# Editing a minibinder against a Mycoplasmatota thioredoxin

The target is thioredoxin from Mycoplasmatota.

Target sequence: MNKNDNLNLRLIDFYAEWCGPCKVVAKMLEEISGQLTDVVFEKMNVDEDRDSVKNLGITSIPTVILFKNGVEVGRKVGFVFKDVLIAWINDFRN

Starting binder sequence: PSELEEKAYRRVYRLLRKRGVENEELAEEIFYVLVDLMEDGDSEEIVRQVAREMLKAYGVDESLIDDLAEEIIDVVRDMVEELLQ

Folding the sequences together gives this model.
């Protein structure tokens, strides 16, 4: 397994404290992170980094963005169920 | 799960099924998400927001979401309040 397979897969969960559905997605991702240990999971509070939100074109939350080798390969906008998230992430893990 | 939780889950599932939502895993997920929110003491506004978004994400027709969300919330709230006695 080399650096360009699953070791460079990074998922960022964009959220805010006022966002109810964001809490649910964050908990789902925490559970998934315990199962998919080769993926780096990160969270970004949109109220604390407005530059990143603007640069990535994020206009609603929750938004989950998946990066492979530093390049965005996909995103999910809005609430998404746990099974859909797992299947989506697995499409890029090989 | 307790007999009380099982009864409440089945009522939630029947409410969803009545509206054409025939996926037990999704019904279970909606049920336990709302239970967790209520046990954590989240506001009624947050609980309602989540219920609506989960139903929307499943594809429930927009015209039905408000009534269905309130019915599900009522069932879960009654169960949670009874468990905390």
């Amino acid at each position: 397994m080399n650096k360009n397979d699953n070791l460079n897969l990074r998922l960022i969960d964009f959220y805010a404290e006022w966002c109810g559905p964001c809490k649910v997605v964050a908990k789902m991702l925490e559970e998934i992170s315990g199962q998919l240990t080769d993926v780096v999971f990160e969270k970004m509070n949109v109220d604390e980094d407005r530059d990143s939100v603007k640069n990535l074109g994020i206009t609603s939350i929750p938004t989950v963005i998946l990066f492979k080798n530093g390049v965005e390969v996909g995103r999910k906008v809005g609430f998404v169920f746990k099974d859909v998230l797992i299947a989506w992430i697995n499409d890029f893990r090989n | 799960p307790s007999e009380l939780e099982e009864k409440a889950y089945r009522r939630v599932y029947r409410l969803l099924r009545k509206r054409g939502v025939e996926n037990e895993e999704l019904a279970e997920e909606i049920f336990y998400v709302l239970v967790d929110l209520m046990e954590d003491g989240d506001s009624e506004e947050i609980v309602r927001q989540v219920a609506r978004e989960m139903l929307k994400a499943y594809g429930v027709d927009e015209s039905l979401i408000d009534d269905l969300a309130e019915e599900i919330i009522d069932v879960v709230r009654d169960m949670v309040e009874e468990l905390l006695q």

Every structure and every effect on binding described here is predicted by computation, not measured.

## 1. Asp42 to Gln and Met54 to Val

Changing the binder's Asp42 to Gln and Met54 to Val is predicted to weaken binding. In the starting design, Asp42 lies in a loop and forms a salt bridge with target Lys23, while Met54, on helix 3, rests against target Phe79 and Phe81. The mutant cannot be placed on the target with confidence, so its contacts are unknown. Gln lacks the charge for a salt bridge and Val has less reach than Met, but either edit, or both, could be responsible. The starting design remains the current lead.

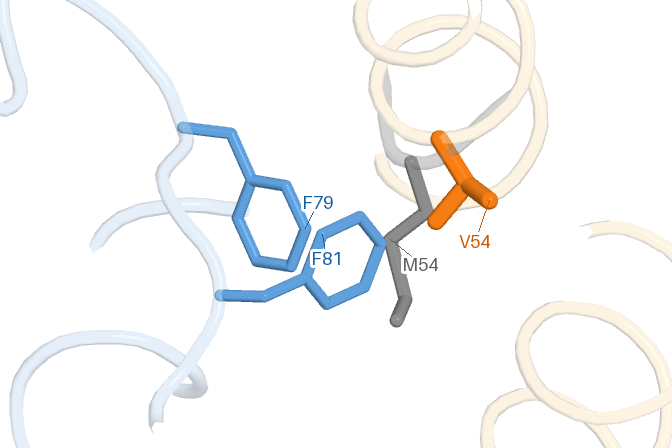
Met54 to Val beside target Phe79 and Phe81, with the old side chain in gray, the new one in orange and target residues in blue. Only one of the repeated predictions is pictured each time, with dashes for its possible hydrogen bonds; the text counts only contacts that most of the models share.

## 2. Tyr58 to Ala

With the binder's Tyr58 changed to Ala, predicted affinity is much higher. This helix 3 position touches target Phe81 both before and after the edit, so a methyl group is enough to keep the contact. A plausible inference is that the tyrosine ring crowds Phe81, and that Ala lets the helix settle more comfortably against it. This mutant becomes the current lead.

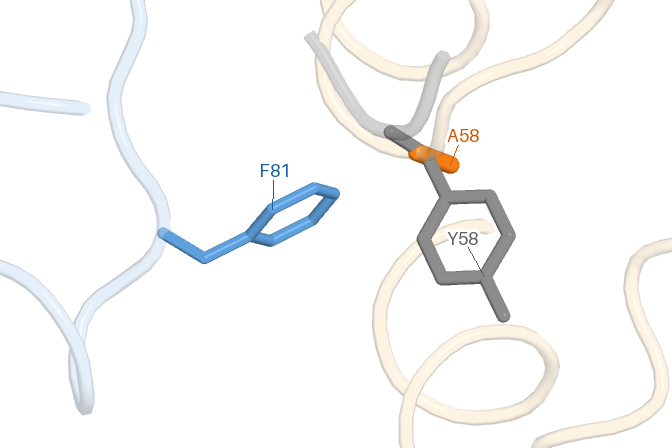
Tyr58 to Ala, shown with target Phe81.

## 3. Phe31 to Val

The Phe31 to Val mutant scores about level with the current lead. Binder position 31 is on helix 2, and neither side chain makes lasting contact with the target. That probably explains why so large a change in size matters so little. The edit is not kept.

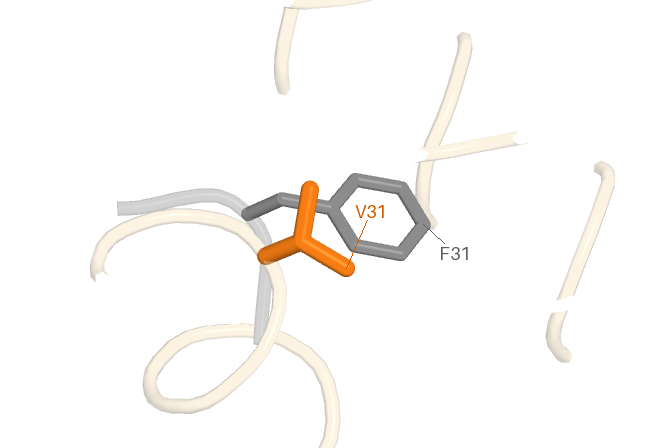
Phe31 to Val, with no target residue near enough to draw.

## 4. Gln49 to Ile

Gln49 to Ile is predicted to weaken binding severely. On binder helix 3, Gln49 donates a hydrogen bond to the backbone of target Gly20 and also lies against Pro21. Ile preserves the contact with the proline but has no polar group to offer the backbone. Losing that hydrogen bond is the likely cost, and the current lead keeps Gln49.

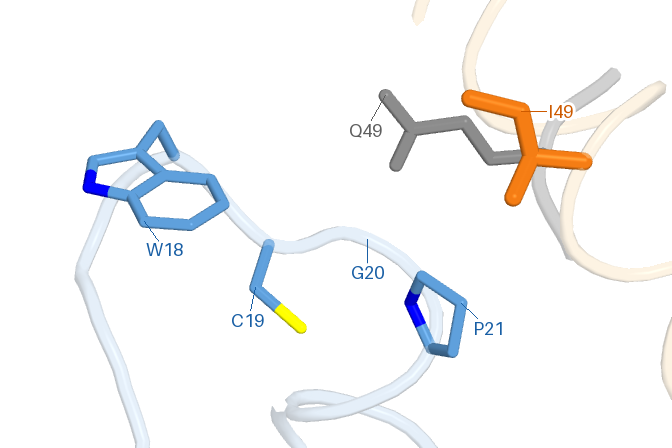
Gln49 to Ile, near target Trp18, Cys19, Gly20 and Pro21.

## 5. Val50 to Trp

The Val50 to Trp mutant is expected to be a far weaker binder. Val50, on helix 3, nestles against target Gly20, Pro21 and Val24. Trp keeps only Pro21 of these, reaches instead to Pro62, Gly78 and Phe79, and the binder shifts on the target.

In the new pose, binder Leu37 and Ile46 meet target Pro21. However, binder Asp42 loses its salt bridge to Lys23, and Gln49 loses both its hydrogen bond to Gly20 and its contact with Pro21. The indole ring seems too large for the space Val fills, displacing interactions well beyond its own position. Val50 stays.

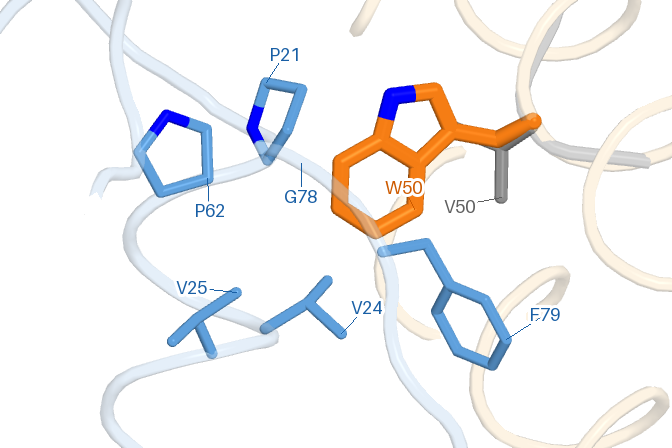
Val50 to Trp, with the old binder laid onto the new pose and target Pro21, Val24, Val25, Pro62, Gly78 and Phe79 drawn.

## 6. Asp36 to Gly

Predicted affinity is lower after the edit Asp36 to Gly. From binder helix 2, Asp36 forms a salt bridge with target Lys27, whereas Gly has no side chain and makes no persistent contact. The missing charge pair is the simplest explanation, although glycine's flexibility may also loosen the helix. The current lead is unchanged.

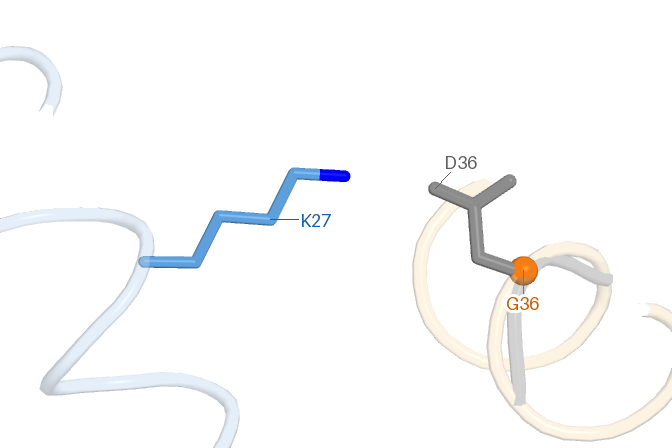
Asp36 to Gly, shown with target Lys27.

## 7. Gln49 to Val

Gln49 to Val gives a mutant that scores below the current lead. Like Ile, Val at this binder position touches target Pro21 but cannot hydrogen-bond to the Gly20 backbone. The penalty is milder than with Ile, a difference the contacts do not explain. Both results suggest that a nonpolar contact with the proline cannot replace the polar one, and Gln49 is retained.

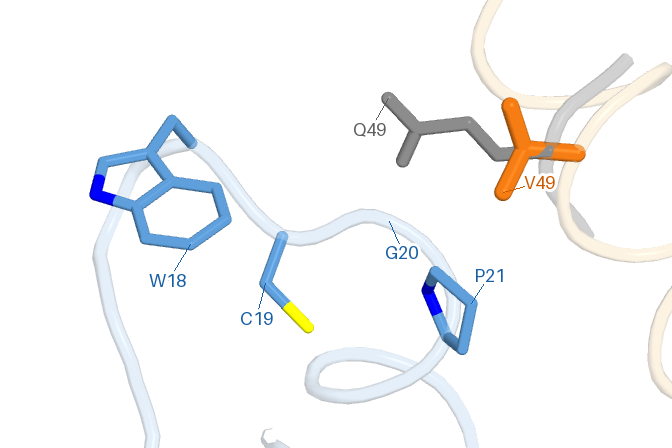
Gln49 to Val, near target Trp18, Cys19, Gly20 and Pro21.

## 8. Ala58 to Trp

Changing binder Ala58 to Trp is predicted to weaken binding. Trp meets target Phe81, just as Ala does, and gains no other partner. Two aromatic rings can pair favorably, but only when there is room for a suitable geometry. With both Tyr and Trp faring worse than Ala, space here appears limited. Ala58 stays in the current lead.

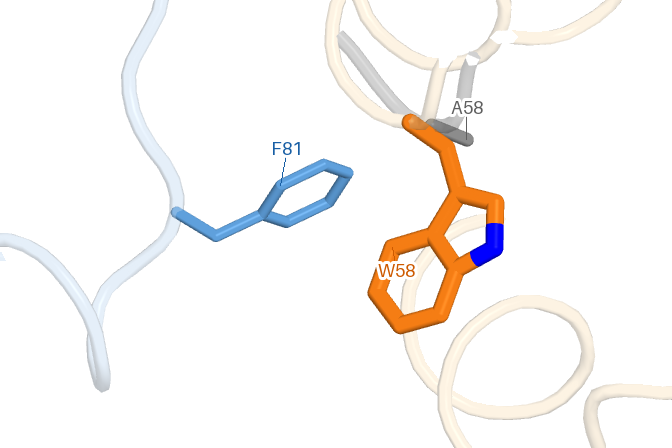
Ala58 to Trp, shown with target Phe81.

## 9. Glu3 to Pro and Met54 to Ile

A mutant combining Glu3 to Pro with Met54 to Ile is expected to be a weaker binder. Binder position 3, on helix 1, stays clear of the target with either residue. Ile54 touches target Phe79 and Phe81 as Met54 does, so the contacts alone do not account for the result. Branched Ile may fit the rings less well than flexible Met, or Pro may disturb the start of helix 1. The two effects cannot be separated, and neither edit is kept.

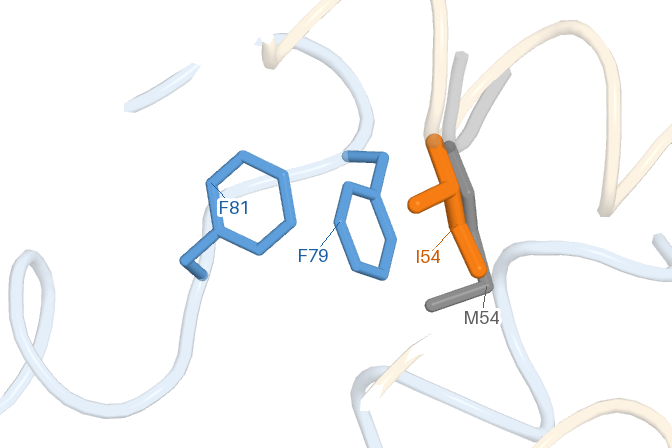
Met54 to Ile, beside target Phe79 and Phe81.

## 10. Leu26 to Arg and Glu28 to Lys

Together, Leu26 to Arg and Glu28 to Lys are predicted to strengthen binding. Both lie on binder helix 2. Leu26 touches target Phe81, and Arg preserves that contact while adding a salt bridge to target Asp83. Arginine suits such a spot because its hydrocarbon stem can lie along a ring while its charged tip reaches a carboxylate.

Position 28 has no stable contact with the target as either Glu or Lys. The new salt bridge is therefore the more visible explanation, but this mutant cannot rule out a contribution from the charge reversal at 28. Both edits enter the current lead.

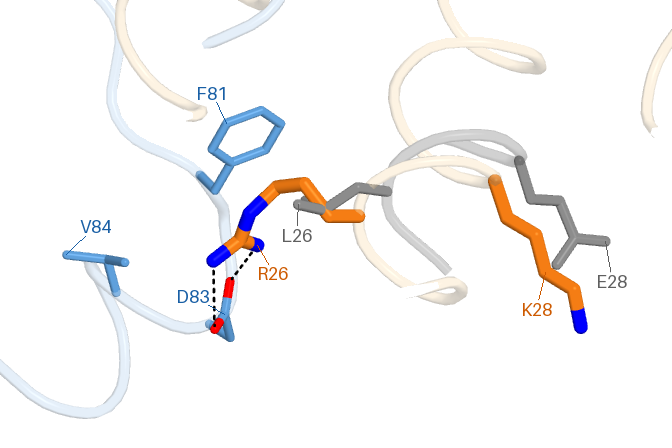
Leu26 to Arg and Glu28 to Lys, with target Phe81, Asp83 and Val84.

## 11. Glu29 to Phe

Glu29 to Phe leaves predicted affinity essentially unchanged. On binder helix 2, Glu29 touches target Phe81 and sits close to the like charge of Asp83. Phe removes that possible repulsion and contacts target Val24, Phe79 and Phe81. Meanwhile, binder Met54 loses its own contact with Phe81. The gains and the loss may cancel, as though the new ring partly takes over a surface that is already covered. Glu29 is retained.

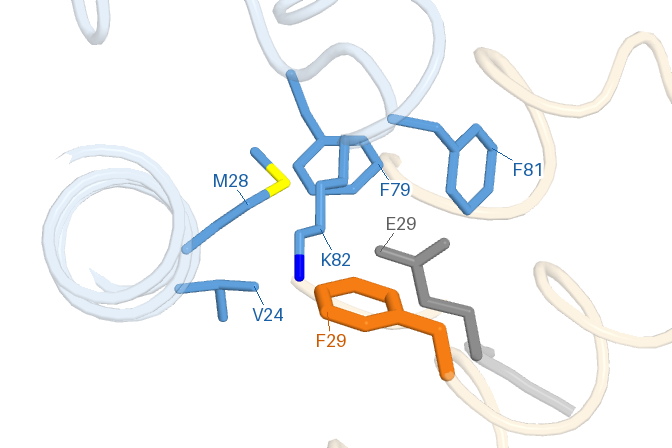
Glu29 to Phe, among target Val24, Met28, Phe79, Phe81 and Lys82.

## 12. Ala58 to Lys

The Ala58 to Lys mutant scores far below the current lead. Binder Lys58 still touches target Phe81 but finds no acidic partner. It probably brings back the crowding inferred for the aromatic residues, with the added cost of holding a charge near a nonpolar surface. Ala58 is kept.

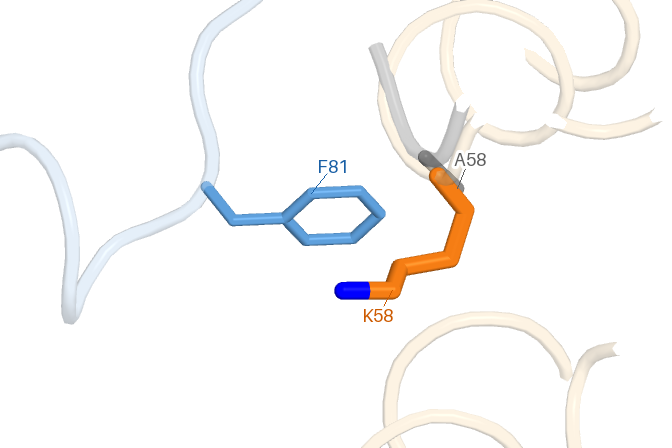
Ala58 to Lys, shown with target Phe81.

## 13. Glu53 to Trp

Predicted affinity is lower when binder Glu53 is changed to Trp. From helix 3, Glu53 contacts only target Pro21. Trp spreads across Pro21, Val24, Val25, Pro62, Gly78 and Phe79, and binder Glu29 gains a hydrogen bond to the backbone of target Lys82.

Other binder residues give up contacts, however. Gln49 loses its hydrogen bond to Gly20, Val50 parts from that same glycine, and Met54 no longer touches Phe81. The large ring appears to gain its surface at the expense of more valuable interactions, and the edit is dropped.

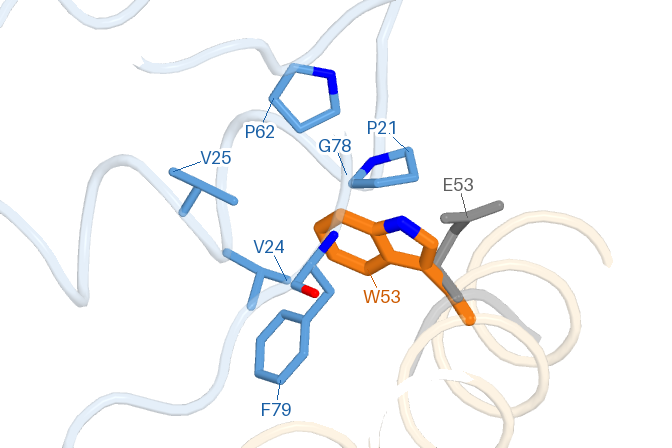
Glu53 to Trp, with target Pro21, Val24, Val25, Pro62, Gly78 and Phe79.

## 14. Arg26 to Lys

Arg26 to Lys is predicted to weaken binding. The binder keeps its positive charge and its contact with target Phe81, but the salt bridge to Asp83 disappears. Arg is longer and has a broad guanidinium group, which probably reaches the carboxylate where Lys does not. Because Lys28 is present in both designs, this comparison shows that the residue at 26 matters in its own right. Arg26 stays.

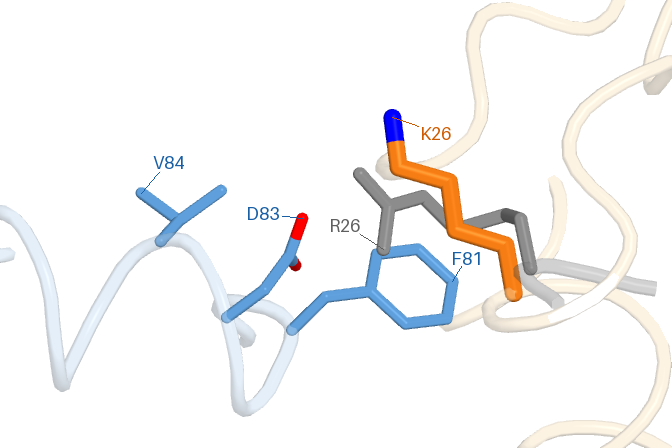
Arg26 to Lys, with target Phe81, Asp83 and Val84.

## 15. Glu53 to Lys

With Glu53 changed to Lys, the mutant is expected to be a weaker binder. Either residue at this binder position touches only target Pro21, so the contacts offer no clear reason. One possibility is that another long, charged side chain suits this nonpolar spot no better, and that a positive charge is less welcome near the target's lysines. The current lead stands.

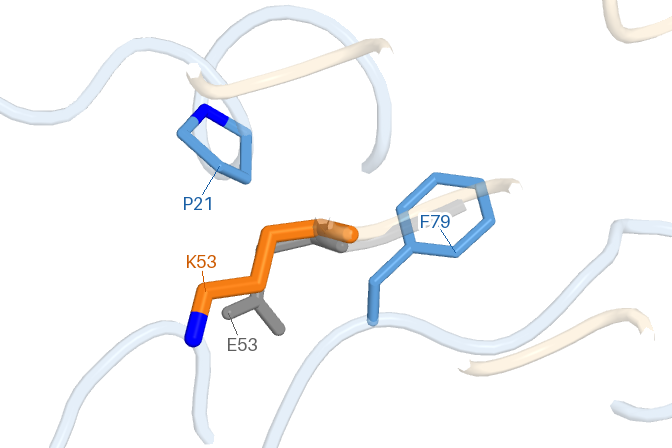
Glu53 to Lys, near target Pro21 and Phe79.

## 16. Glu53 to Ala

The Glu53 to Ala mutant scores above the current lead. Despite being smaller, binder Ala53 keeps the contact with target Pro21 and adds one with Phe79. Binder Ile46 also comes to rest against target Gly20. These gains suggest that a short, uncharged side chain lets helix 3 approach more closely, which fits the poorer results with Lys and Trp. This mutant becomes the current lead.

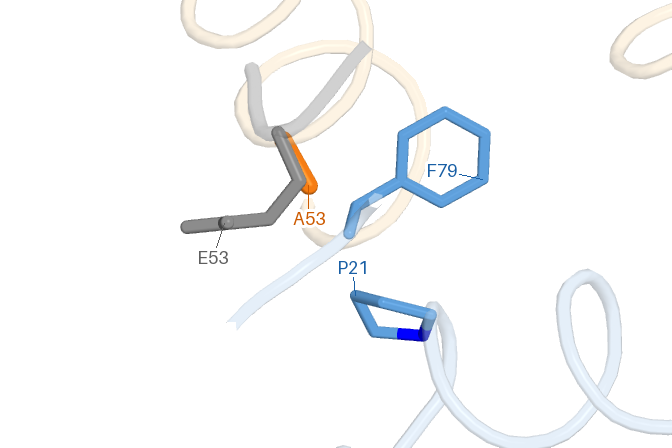
Glu53 to Ala, near target Pro21 and Phe79.

## 17. Gln49 to Met

For Gln49 to Met, predicted affinity is lower. Met resembles Gln in length and, unlike Ile and Val, is unbranched. It still touches target Pro21, yet it too leaves the binder without the hydrogen bond to Gly20. This supports the inference that the amide of Gln matters, beyond its shape. The edit is not kept.

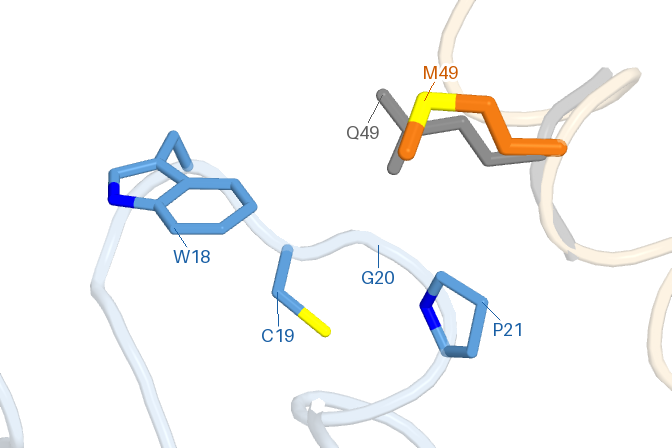
Gln49 to Met, near target Trp18, Cys19, Gly20 and Pro21.

## The final design

The best design is mutant 16, which carries Leu26 to Arg, Glu28 to Lys, Glu53 to Ala and Tyr58 to Ala. It is expected to be a much stronger binder than the starting design, and its interface is modelled with confidence.

Final binder sequence: PSELEEKAYRRVYRLLRKRGVENEERAKEIFYVLVDLMEDGDSEEIVRQVARAMLKAAGVDESLIDDLAEEIIDVVRDMVEELLQ

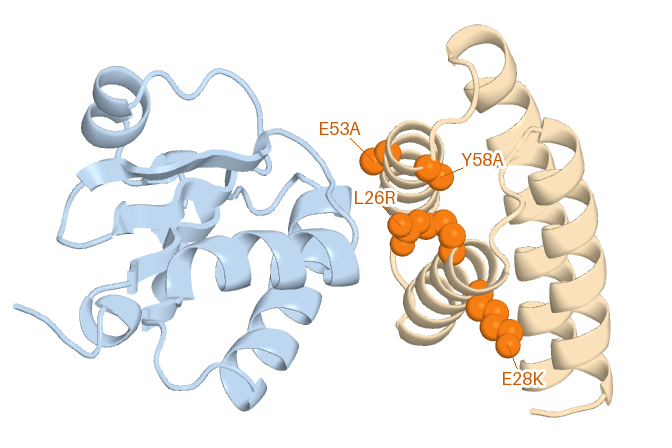
The whole final complex, with the target in pale blue, the binder in pale orange and the side chains that differ from the start as orange spheres.

## What the target wants from a binder

The predictions favor a close, mostly nonpolar fit over two neighboring patches of the target. Around target Gly20, Pro21 and Val24, the binder supplies Val33, Ile46, Val50 and Ala53. Ala53 also reaches the second patch, target Phe79 and Phe81, where Met54 and Ala57 touch both rings and Arg26, Glu29, Ile30 and Ala58 meet Phe81. Among the residues tried, small ones do best on helix 3: Ala at 53 and 58, and Val over Trp at 50. Met is the cautious choice at 54, although its replacements are tested only alongside other edits.

Around these patches, the predictions favor specific polar partners. Binder position 49 calls for the amide of Gln to bond with the target's Gly20 backbone, position 26 for Arg to reach target Asp83, and position 36 for an acidic residue opposite target Lys27. Binder Asp42 pairs similarly with target Lys23, though its value is not tested alone. Positions 29 and 31 each tolerate the one substitution tried.

The edits to avoid are bulky residues at 50, 53 and 58, Lys at 26, 53 and 58, Gly at 36, and nonpolar replacements for Gln49. On this target, a side chain that touches more surface brings no predicted benefit when it displaces contacts its neighbors already make.